# A nanobody for a basic, greasy patch on a recombinase domain

The target is a recombinase domain-containing protein from Desulfobacteraceae bacterium IS3. The site considered here poses a mixed chemical problem. Arginines and lysines (R24, R31, K32, K41, R82, K86, K91) give it strong positive charge, while L17, I20, V30, I40 and L73 offer greasy surface between them. A binder has to answer the charge without giving up hydrophobic contact.

Target: MTEKRTDILLDDIKNNLLKIKEYRDMGIPVRKLREYTLPIKNDLKEWILDQRSQNISYQKIEAKLHQEGVLTLSGKRKWDSRTICKIEKGKVLK

Starting nanobody: QVQLQESGGGLVQAGGSLRLSCAASGGTSSINIMAWFRQAPGKAREFAAGIWWSDGSTDYEDSVKGRFTISRDNAKNTMYLQMNSLKPEDTAVYYCAAGDYDFFGFTDDEDDYDYWGKGTQVTVSS

Structure prediction before any mutation:
């Protein structure tokens, strides 16, 4: 994936997560938004896998997400490297 | 490894109440979300109620909202499901589930839960 295409994907993820937060703030449960949030989960996994394929550490990925202001699906601004690893691998590391 | 043990299931008449418990042990400091799922005979397992450990916020499936209350006791690492005004359609095996991640928290997505109990039977007679 090219650097420009990777930046576009992250920007799309960021904007879509902001939209999900808007719906949550209106009181819509995240589970009622599945058809919108599943594509975001898949895009986020794709972006993380691309970063990892370039040997970018989980800590640097976390820092990039913080720097770009990307929210979590629950609407938090704080990412956790263990969660990034879980997204990459599709399971809990323990 | 987190281990989950359900209790409190049983036979109850329609209109009655039950309280389910789920005790978590082993490595529980990383739990971010807990939930109850249920599986009626011949049906897929489905979400009933969930609770976020960080802020205590809750989520309920529409068919149980207003009748079921999920809660937790932080000191005991135990989650509860208070089930009131029970109906025959609430008959199911109730499973406790826990996840140790922060933002794939679809409360109703089974794939987001890493640890599962063995289930406890709830039977509501008419």
């Amino acid at each position: 994936m090219t650097e420009k295409r990777t930046d576009i994907l992250l920007d799309d993820i960021k904007n879509n997560l902001l939209k999900i937060k808007e719906y949550r703030d209106m009181g819509i449960p995240v589970r009622k938004l599945r058809e919108y949030t599943l594509p975001i989960k898949n895009d986020l996994k794709e972006w993380i896998l691309d970063q990892r394929s370039q040997n970018i550490s989980y800590q640097k990925i976390e820092a990039k997400l913080h720097q770009e202001g990307v929210l979590t699906l629950s609407g938090k601004r704080k990412w956790d490297s263990r969660t990034i690893c879980k997204i990459e691998k599709g399971k809990v590391l323990k | 490894q987190v281990q989950l043990q359900e209790s409190g299931g049983g036979l109850v008449q329609a209109g009655g109440s039950l309280r389910l418990s789920c005790a978590a042990s082993g490595g529980t400091s990383s739990i971010n979300i807990m939930a109850w799922f249920r599986q009626a005979p011949g049906k897929a397992r489905e979400f009933a109620a969930g609770i976020w450990w960080s802020d205590g916020s809750t989520d309920y499936e529409d068919s149980v909202k207003g009748r079921f209350t999920i809660s937790r006791d932080n000191a005991k690492n135990t989650m509860y499901l208070q089930m009131n005004s029970l109906k025959p359609e609430d008959t199911a095996v109730y499973y406790c589930a826990a996840g140790d991640y922060d933002f794939f928290g679809f409360t109703d997505d089974e794939d987001d839960y890493d640890y599962w109990g063995k289930g406890t039977q709830v039977t509501v007679s008419s």

Structures and verdicts alike are computed: they express predicted interface quality, and no experiment stands behind them. Residues are numbered sequentially along each chain, not by an antibody scheme. Each candidate is compared with the baseline, the best design so far, and replaces it only by scoring above it. The starting nanobody is the first baseline, and the model cannot place it reliably on the target, so its contacts are unknown.

## Acidic and aromatic positions in CDR2 and CDR3

The first candidate makes two changes, D to I at position 59 in CDR2 and D to L at position 102 in CDR3. It is inferior by the score, and the baseline stands. Neither version has a dependable pose, so contacts cannot explain the result. Losing two negative charges opposite a basic surface is a plausible cause.

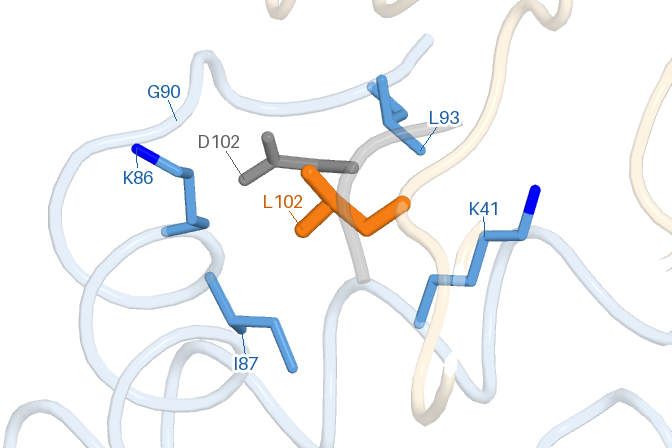
Close-up of D to L at position 102, with the old binder laid onto the new pose (old side chain gray, new one orange) and target residues K41, K86, I87, G90 and L93 in blue. Dashes in these pictures mark polar contacts in a single prediction; a bond that most other predictions lack is treated as absent in the text.

Another candidate combines D to V at position 59 with Y to N at position 101 in CDR3. It is less likely to bind, by the model, and is set aside. It too lacks a trustworthy pose. The pair removes an acid and an aromatic ring, and the result cannot be divided between them.

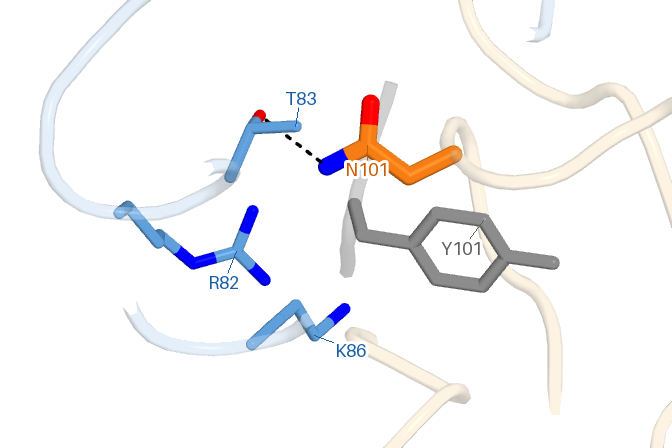
Close-up of Y to N at position 101, with target residues R82, T83 and K86.

Two CDR3 acids change next: D to N at position 109 and D to S at position 114. The pair is predicted to be deleterious, so both acids stay in the baseline. Both replacements are polar but uncharged, which suggests that charge, not polarity alone, matters here, though no contacts are available to confirm it.

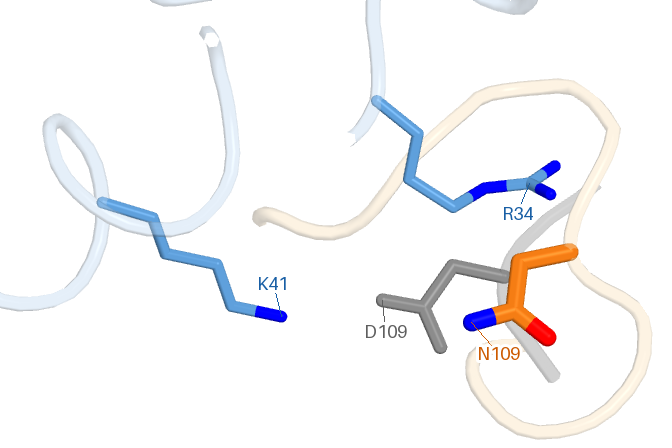
Close-up of D to N at position 109, with target residues R34 and K41.

D to Y at position 59 is tested alone. This candidate scores below the baseline, which is kept. With nothing else altered, the loss belongs to position 59. The aromatic ring apparently does not make up for the missing negative charge, although the pose is too uncertain to show what the aspartate does.

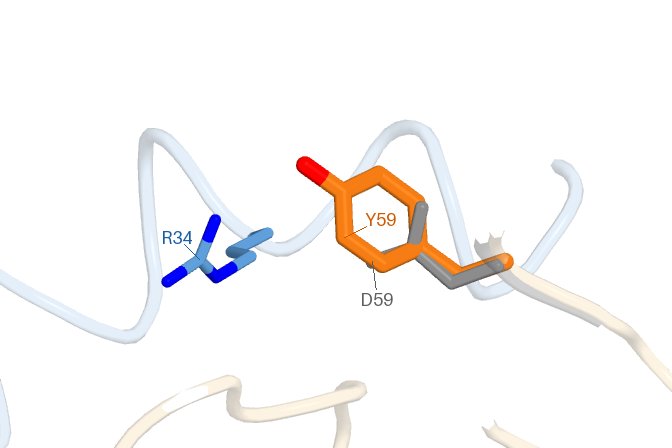
Close-up of D to Y at position 59, with the old binder laid onto the new pose and target residue R34.

The next candidate carries S to G at position 30 in CDR1 and S to D at position 54 in CDR2. The pair is predicted to be neutral, and the baseline does not move. An extra acid at position 54 brings no visible gain in this pairing, and without a reliable pose the reason stays open.

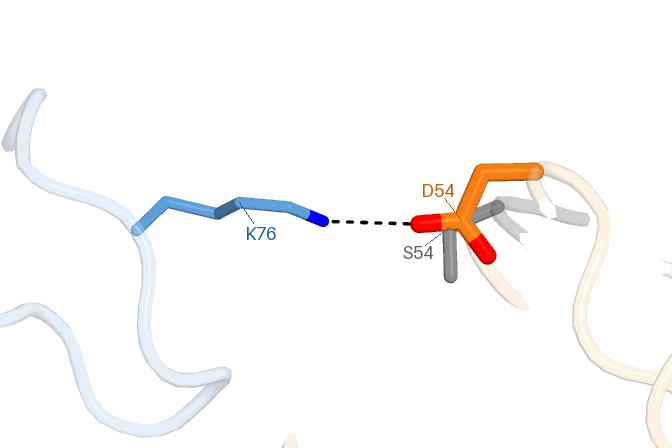
Close-up of S to D at position 54, with the old binder laid onto the new pose and target residue K76.

In CDR3, D to W at position 102 is joined by F to E at position 106. The candidate is inferior by the score and is not carried forward. It moves a negative charge from one position to the other while adding a bulky ring at 102. The model gives no firm contacts to say which change hurts.

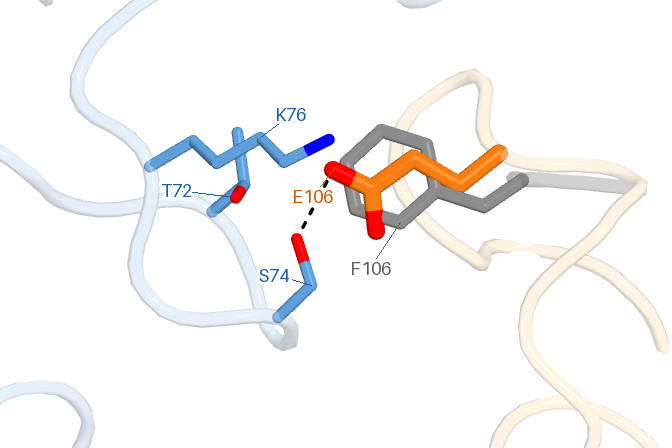
Close-up of F to E at position 106, with the old binder laid onto the new pose and target residues T72, S74 and K76.

## The aromatic at position 101

Y to W at position 101 is a single change, and it is predicted to be tolerated, with no real difference in score. The baseline keeps its tyrosine. One large aromatic replaces another, which may be why little changes, but the pose is again unresolved.

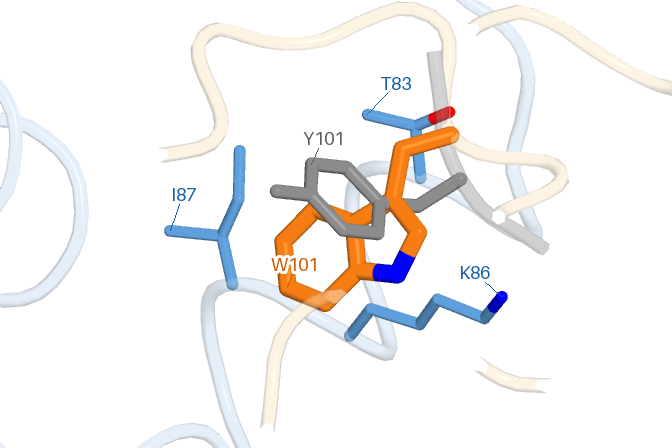
Close-up of Y to W at position 101, with target residues T83, K86 and I87.

Y to F at the same position is likewise neutral by the score, and the baseline remains as it was. Since this change removes only the hydroxyl, that group is probably not essential.

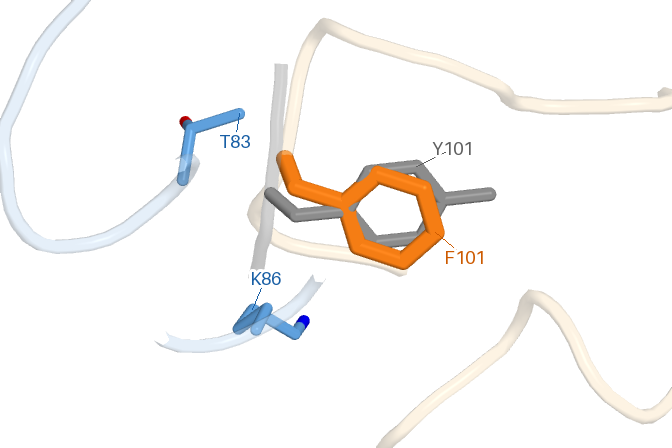
Close-up of Y to F at position 101, with target residues T83 and K86.

## Positions 52 and 106, and the neighboring CDR3 contacts

This candidate changes W to L at position 52 in CDR2 and F to L at position 106 in CDR3. It is superior by the score and becomes the baseline. A usable pose now appears, in which L106 makes only marginal contact with target R31 and L52 holds on to nothing lasting. These contacts are too slight to account for the gain, which the two changes share.

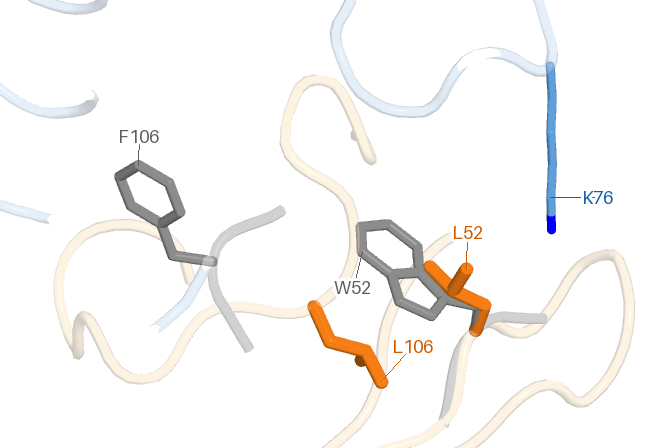
Close-up of F to L at position 106 and W to L at position 52, with the old binder laid onto the new pose and target residue K76.

On this baseline, Y to I at position 101 is predicted to be neutral, and the tyrosine stays. Y101 lies against target K86; I101 covers K86 and also T83. An aliphatic side chain seems able to do the ring's job here.

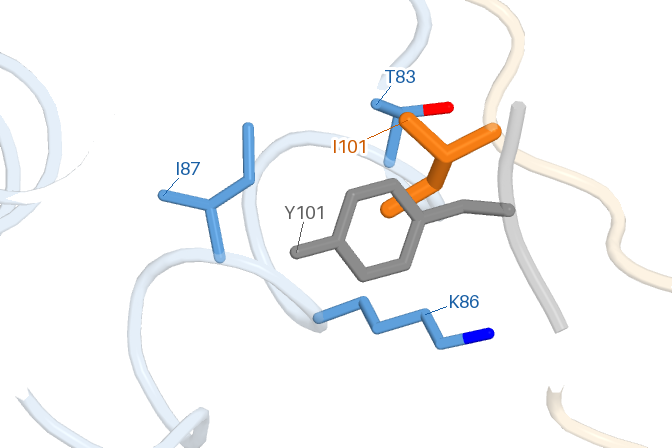
Close-up of Y to I at position 101, with target residues T83, K86 and I87.

D to E at position 100 and D to E at position 102 come together. The model sees no meaningful difference, so the aspartates remain. D100 forms a salt bridge with K86 and D102 grazes S74, and neither contact persists with glutamate. Both changes keep the negative charge, which may be enough to hold the score, but the contacts alone do not explain it.

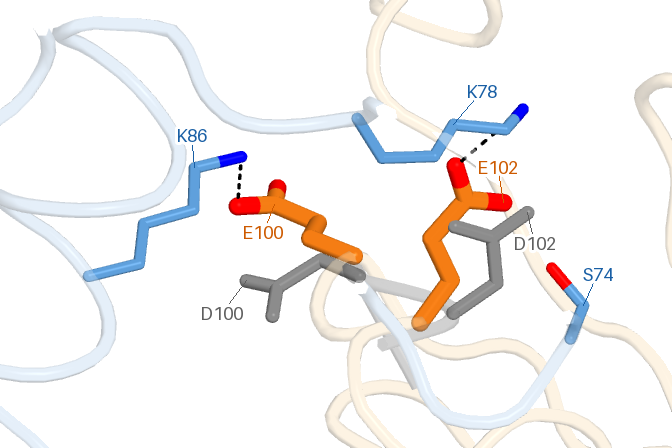
Close-up of D to E at positions 102 and 100, with target residues S74, K78 and K86.

The next pair is D to F at position 102 and F to Y at position 103. It is predicted to be damaging, and the baseline is retained. F103 sits among I40, L44, T72 and W79, with backbone-to-backbone hydrogen bonds to L73 and S74. With both changes the reliable pose disappears. Replacing the acid at 102 with a greasy ring may contribute, but the pair does not separate the effects.

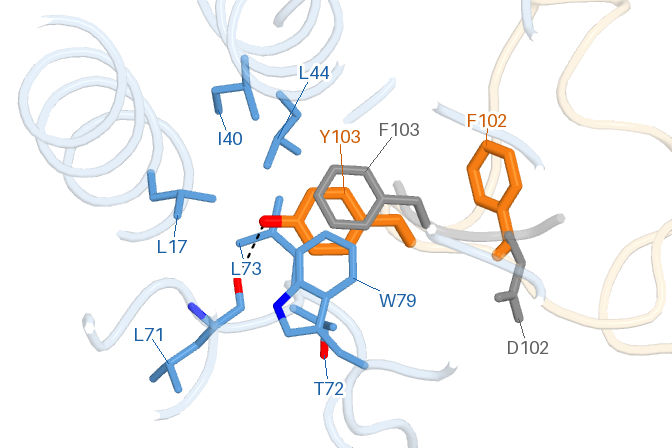
Close-up of F to Y at position 103 and D to F at position 102, with target residues L17, I40, L44, L71, T72, L73 and W79.

## Position 103 and the turn around L73 and S74

F to S at position 103 scores far above the baseline and replaces it. S103 gives up the hydrophobic packing but keeps a backbone-to-backbone hydrogen bond with S74. The pose shifts: the D102 side chain now hydrogen-bonds to the backbone of L73 and S74, and F104 packs on L17, while salt bridges from E61 to R31 and from D100 to K86 are lost. A small residue at 103 probably lets its neighbors engage better.

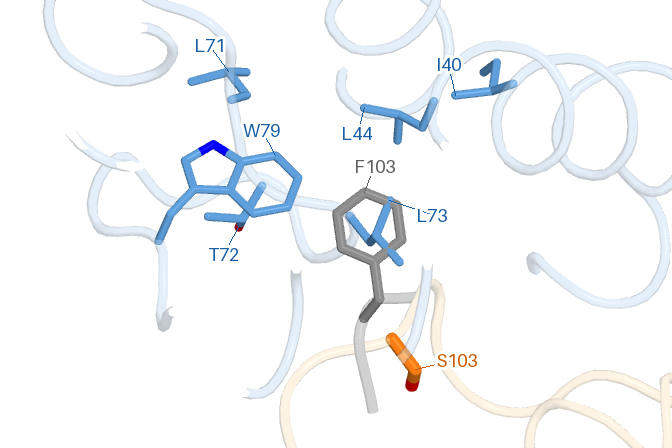
Close-up of F to S at position 103, with target residues I40, L44, L71, T72, L73 and W79.

On the new baseline, S to Y at position 103 is paired with D to E at position 111. This candidate scores far below, and S103 and D111 stay. Y103 packs on T72 and W79, yet the D102 hydrogen bonds and the F104 contact with L17 vanish. E111 keeps the side-chain hydrogen bond to the K91 backbone that D111 makes. Bulk at 103 is therefore the likelier problem, though the pair does not prove it.

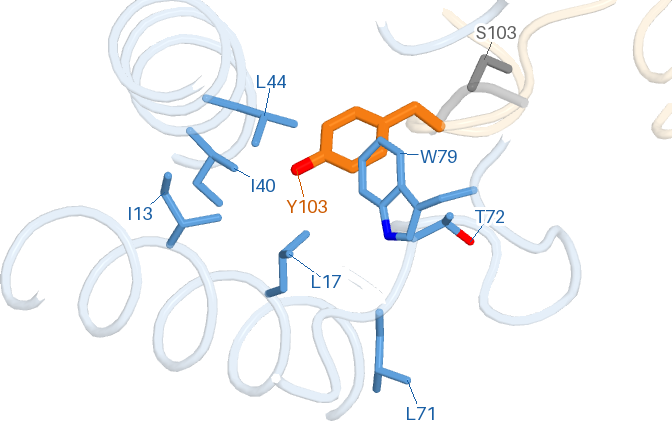
Close-up of S to Y at position 103, with target residues I13, L17, I40, L44, L71, T72 and W79.

## The later half of CDR3, facing R31 and K41

D to P at position 108 and D to R at position 109 make a candidate that is much less likely to bind, by the model. The baseline holds. There, D108 packs on R31 and D109 forms a salt bridge with K41; with both changes the dependable pose is gone. An arginine at 109 would be expected to repel K41, but the proline's share is unknown.

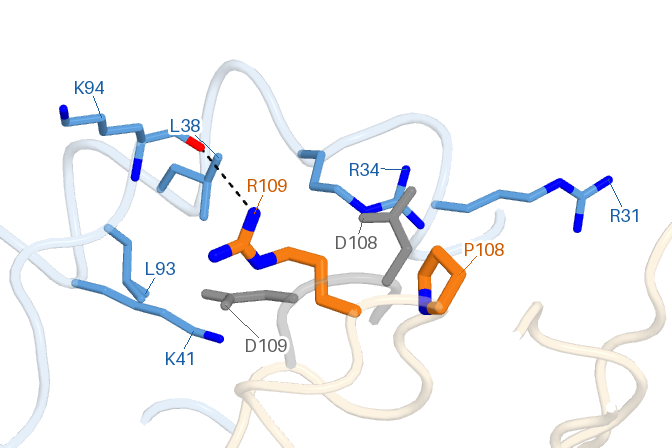
Close-up of D to R at position 109 and D to P at position 108, with target residues R31, R34, L38, K41, L93 and K94.

L to N at position 106, alone, is predicted to be strongly deleterious, and the leucine stays. L106 shares a backbone-to-backbone hydrogen bond with R31, whereas N106 hydrogen-bonds to T37. D111 gains a salt bridge with K41 and packing on L93, but F47 and the Y60 backbone lose their contacts with R31, and F104 leaves V30. A polar side chain seems to suit this position poorly.

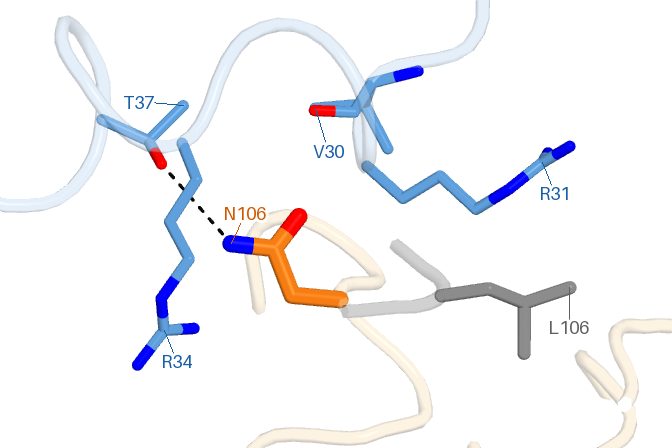
Close-up of L to N at position 106, with target residues V30, R31, R34 and T37.

## Positions 52 and 101 together

This candidate changes L to Y at position 52 and Y to I at position 101. It is predicted to be advantageous and becomes the baseline. Y52 lightly touches V30, where L52 had no lasting contact. I101 keeps the packing on R82 and T83 and adds K86. The wider hydrophobic contact may help, but the gain belongs to the pair: Y to I at 101 was neutral by itself on an earlier baseline.

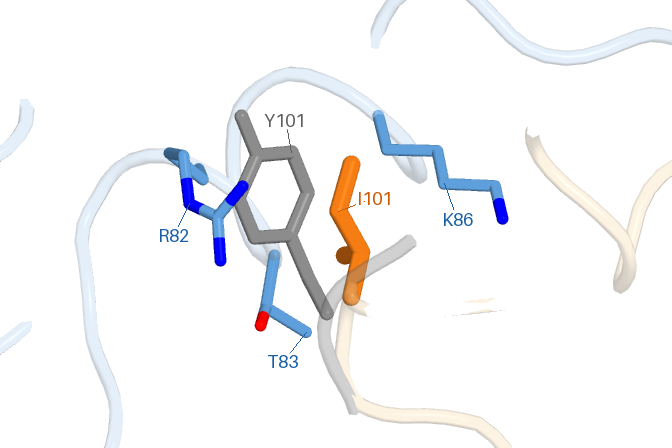
Close-up of Y to I at position 101, with target residues R82, T83 and K86.

## The best design

That candidate is the overall best, scoring far above the starting nanobody. It differs from the start at four positions: Y52, I101, S103 and L106.

Best design: QVQLQESGGGLVQAGGSLRLSCAASGGTSSINIMAWFRQAPGKAREFAAGIYWSDGSTDYEDSVKGRFTISRDNAKNTMYLQMNSLKPEDTAVYYCAAGDIDSFGLTDDEDDYDYWGKGTQVTVSS

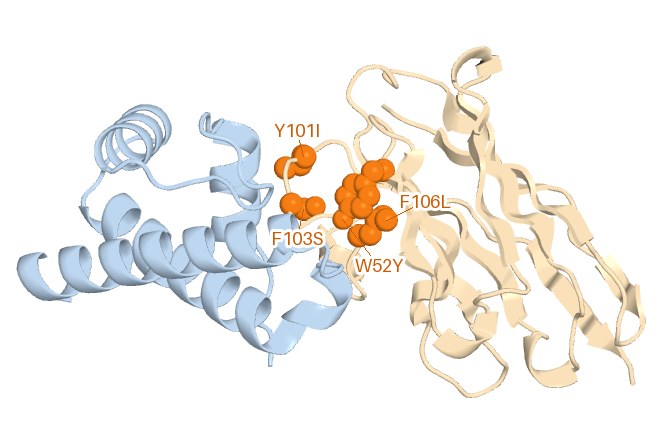
The whole final complex, target pale blue and binder pale orange, with the side chains that differ from the start as orange spheres.

## What this target wants from a binder

The predictions favor a CDR3 that surrounds a greasy anchor with acids. F104 is that anchor, packing among L17, I20, V30, T37, I40, K41 and L73; it was never varied, so its importance is inferred from contacts alone.

Acids should face the basic residues. In the final model D59 and D108 pair with R31, D100 with R82, D109 and D112 with K41, and D114 with K86. The evidence is clearest at 59, where tyrosine alone scores worse. At 109, neutral and positive replacements both fail, but only in pairs. Position 102 also appears to want an acid: leucine, tryptophan and phenylalanine all appear in losing pairs, while glutamate is tolerated alongside glutamate at 100.

Position 103 favors a small side chain, with serine far ahead of phenylalanine. Position 106 favors leucine over asparagine. Position 101 accepts tryptophan, phenylalanine or isoleucine in place of tyrosine, while asparagine appears only in a losing pair. Tyrosine at 52 looks favorable, but its benefit is not separated from that of I101.

What to avoid, on these predictions, is bulk at 103, a polar side chain at 106, and the loss of acids that face arginine or lysine. More contact is not always better: F103 packs well, yet the design improves greatly without it.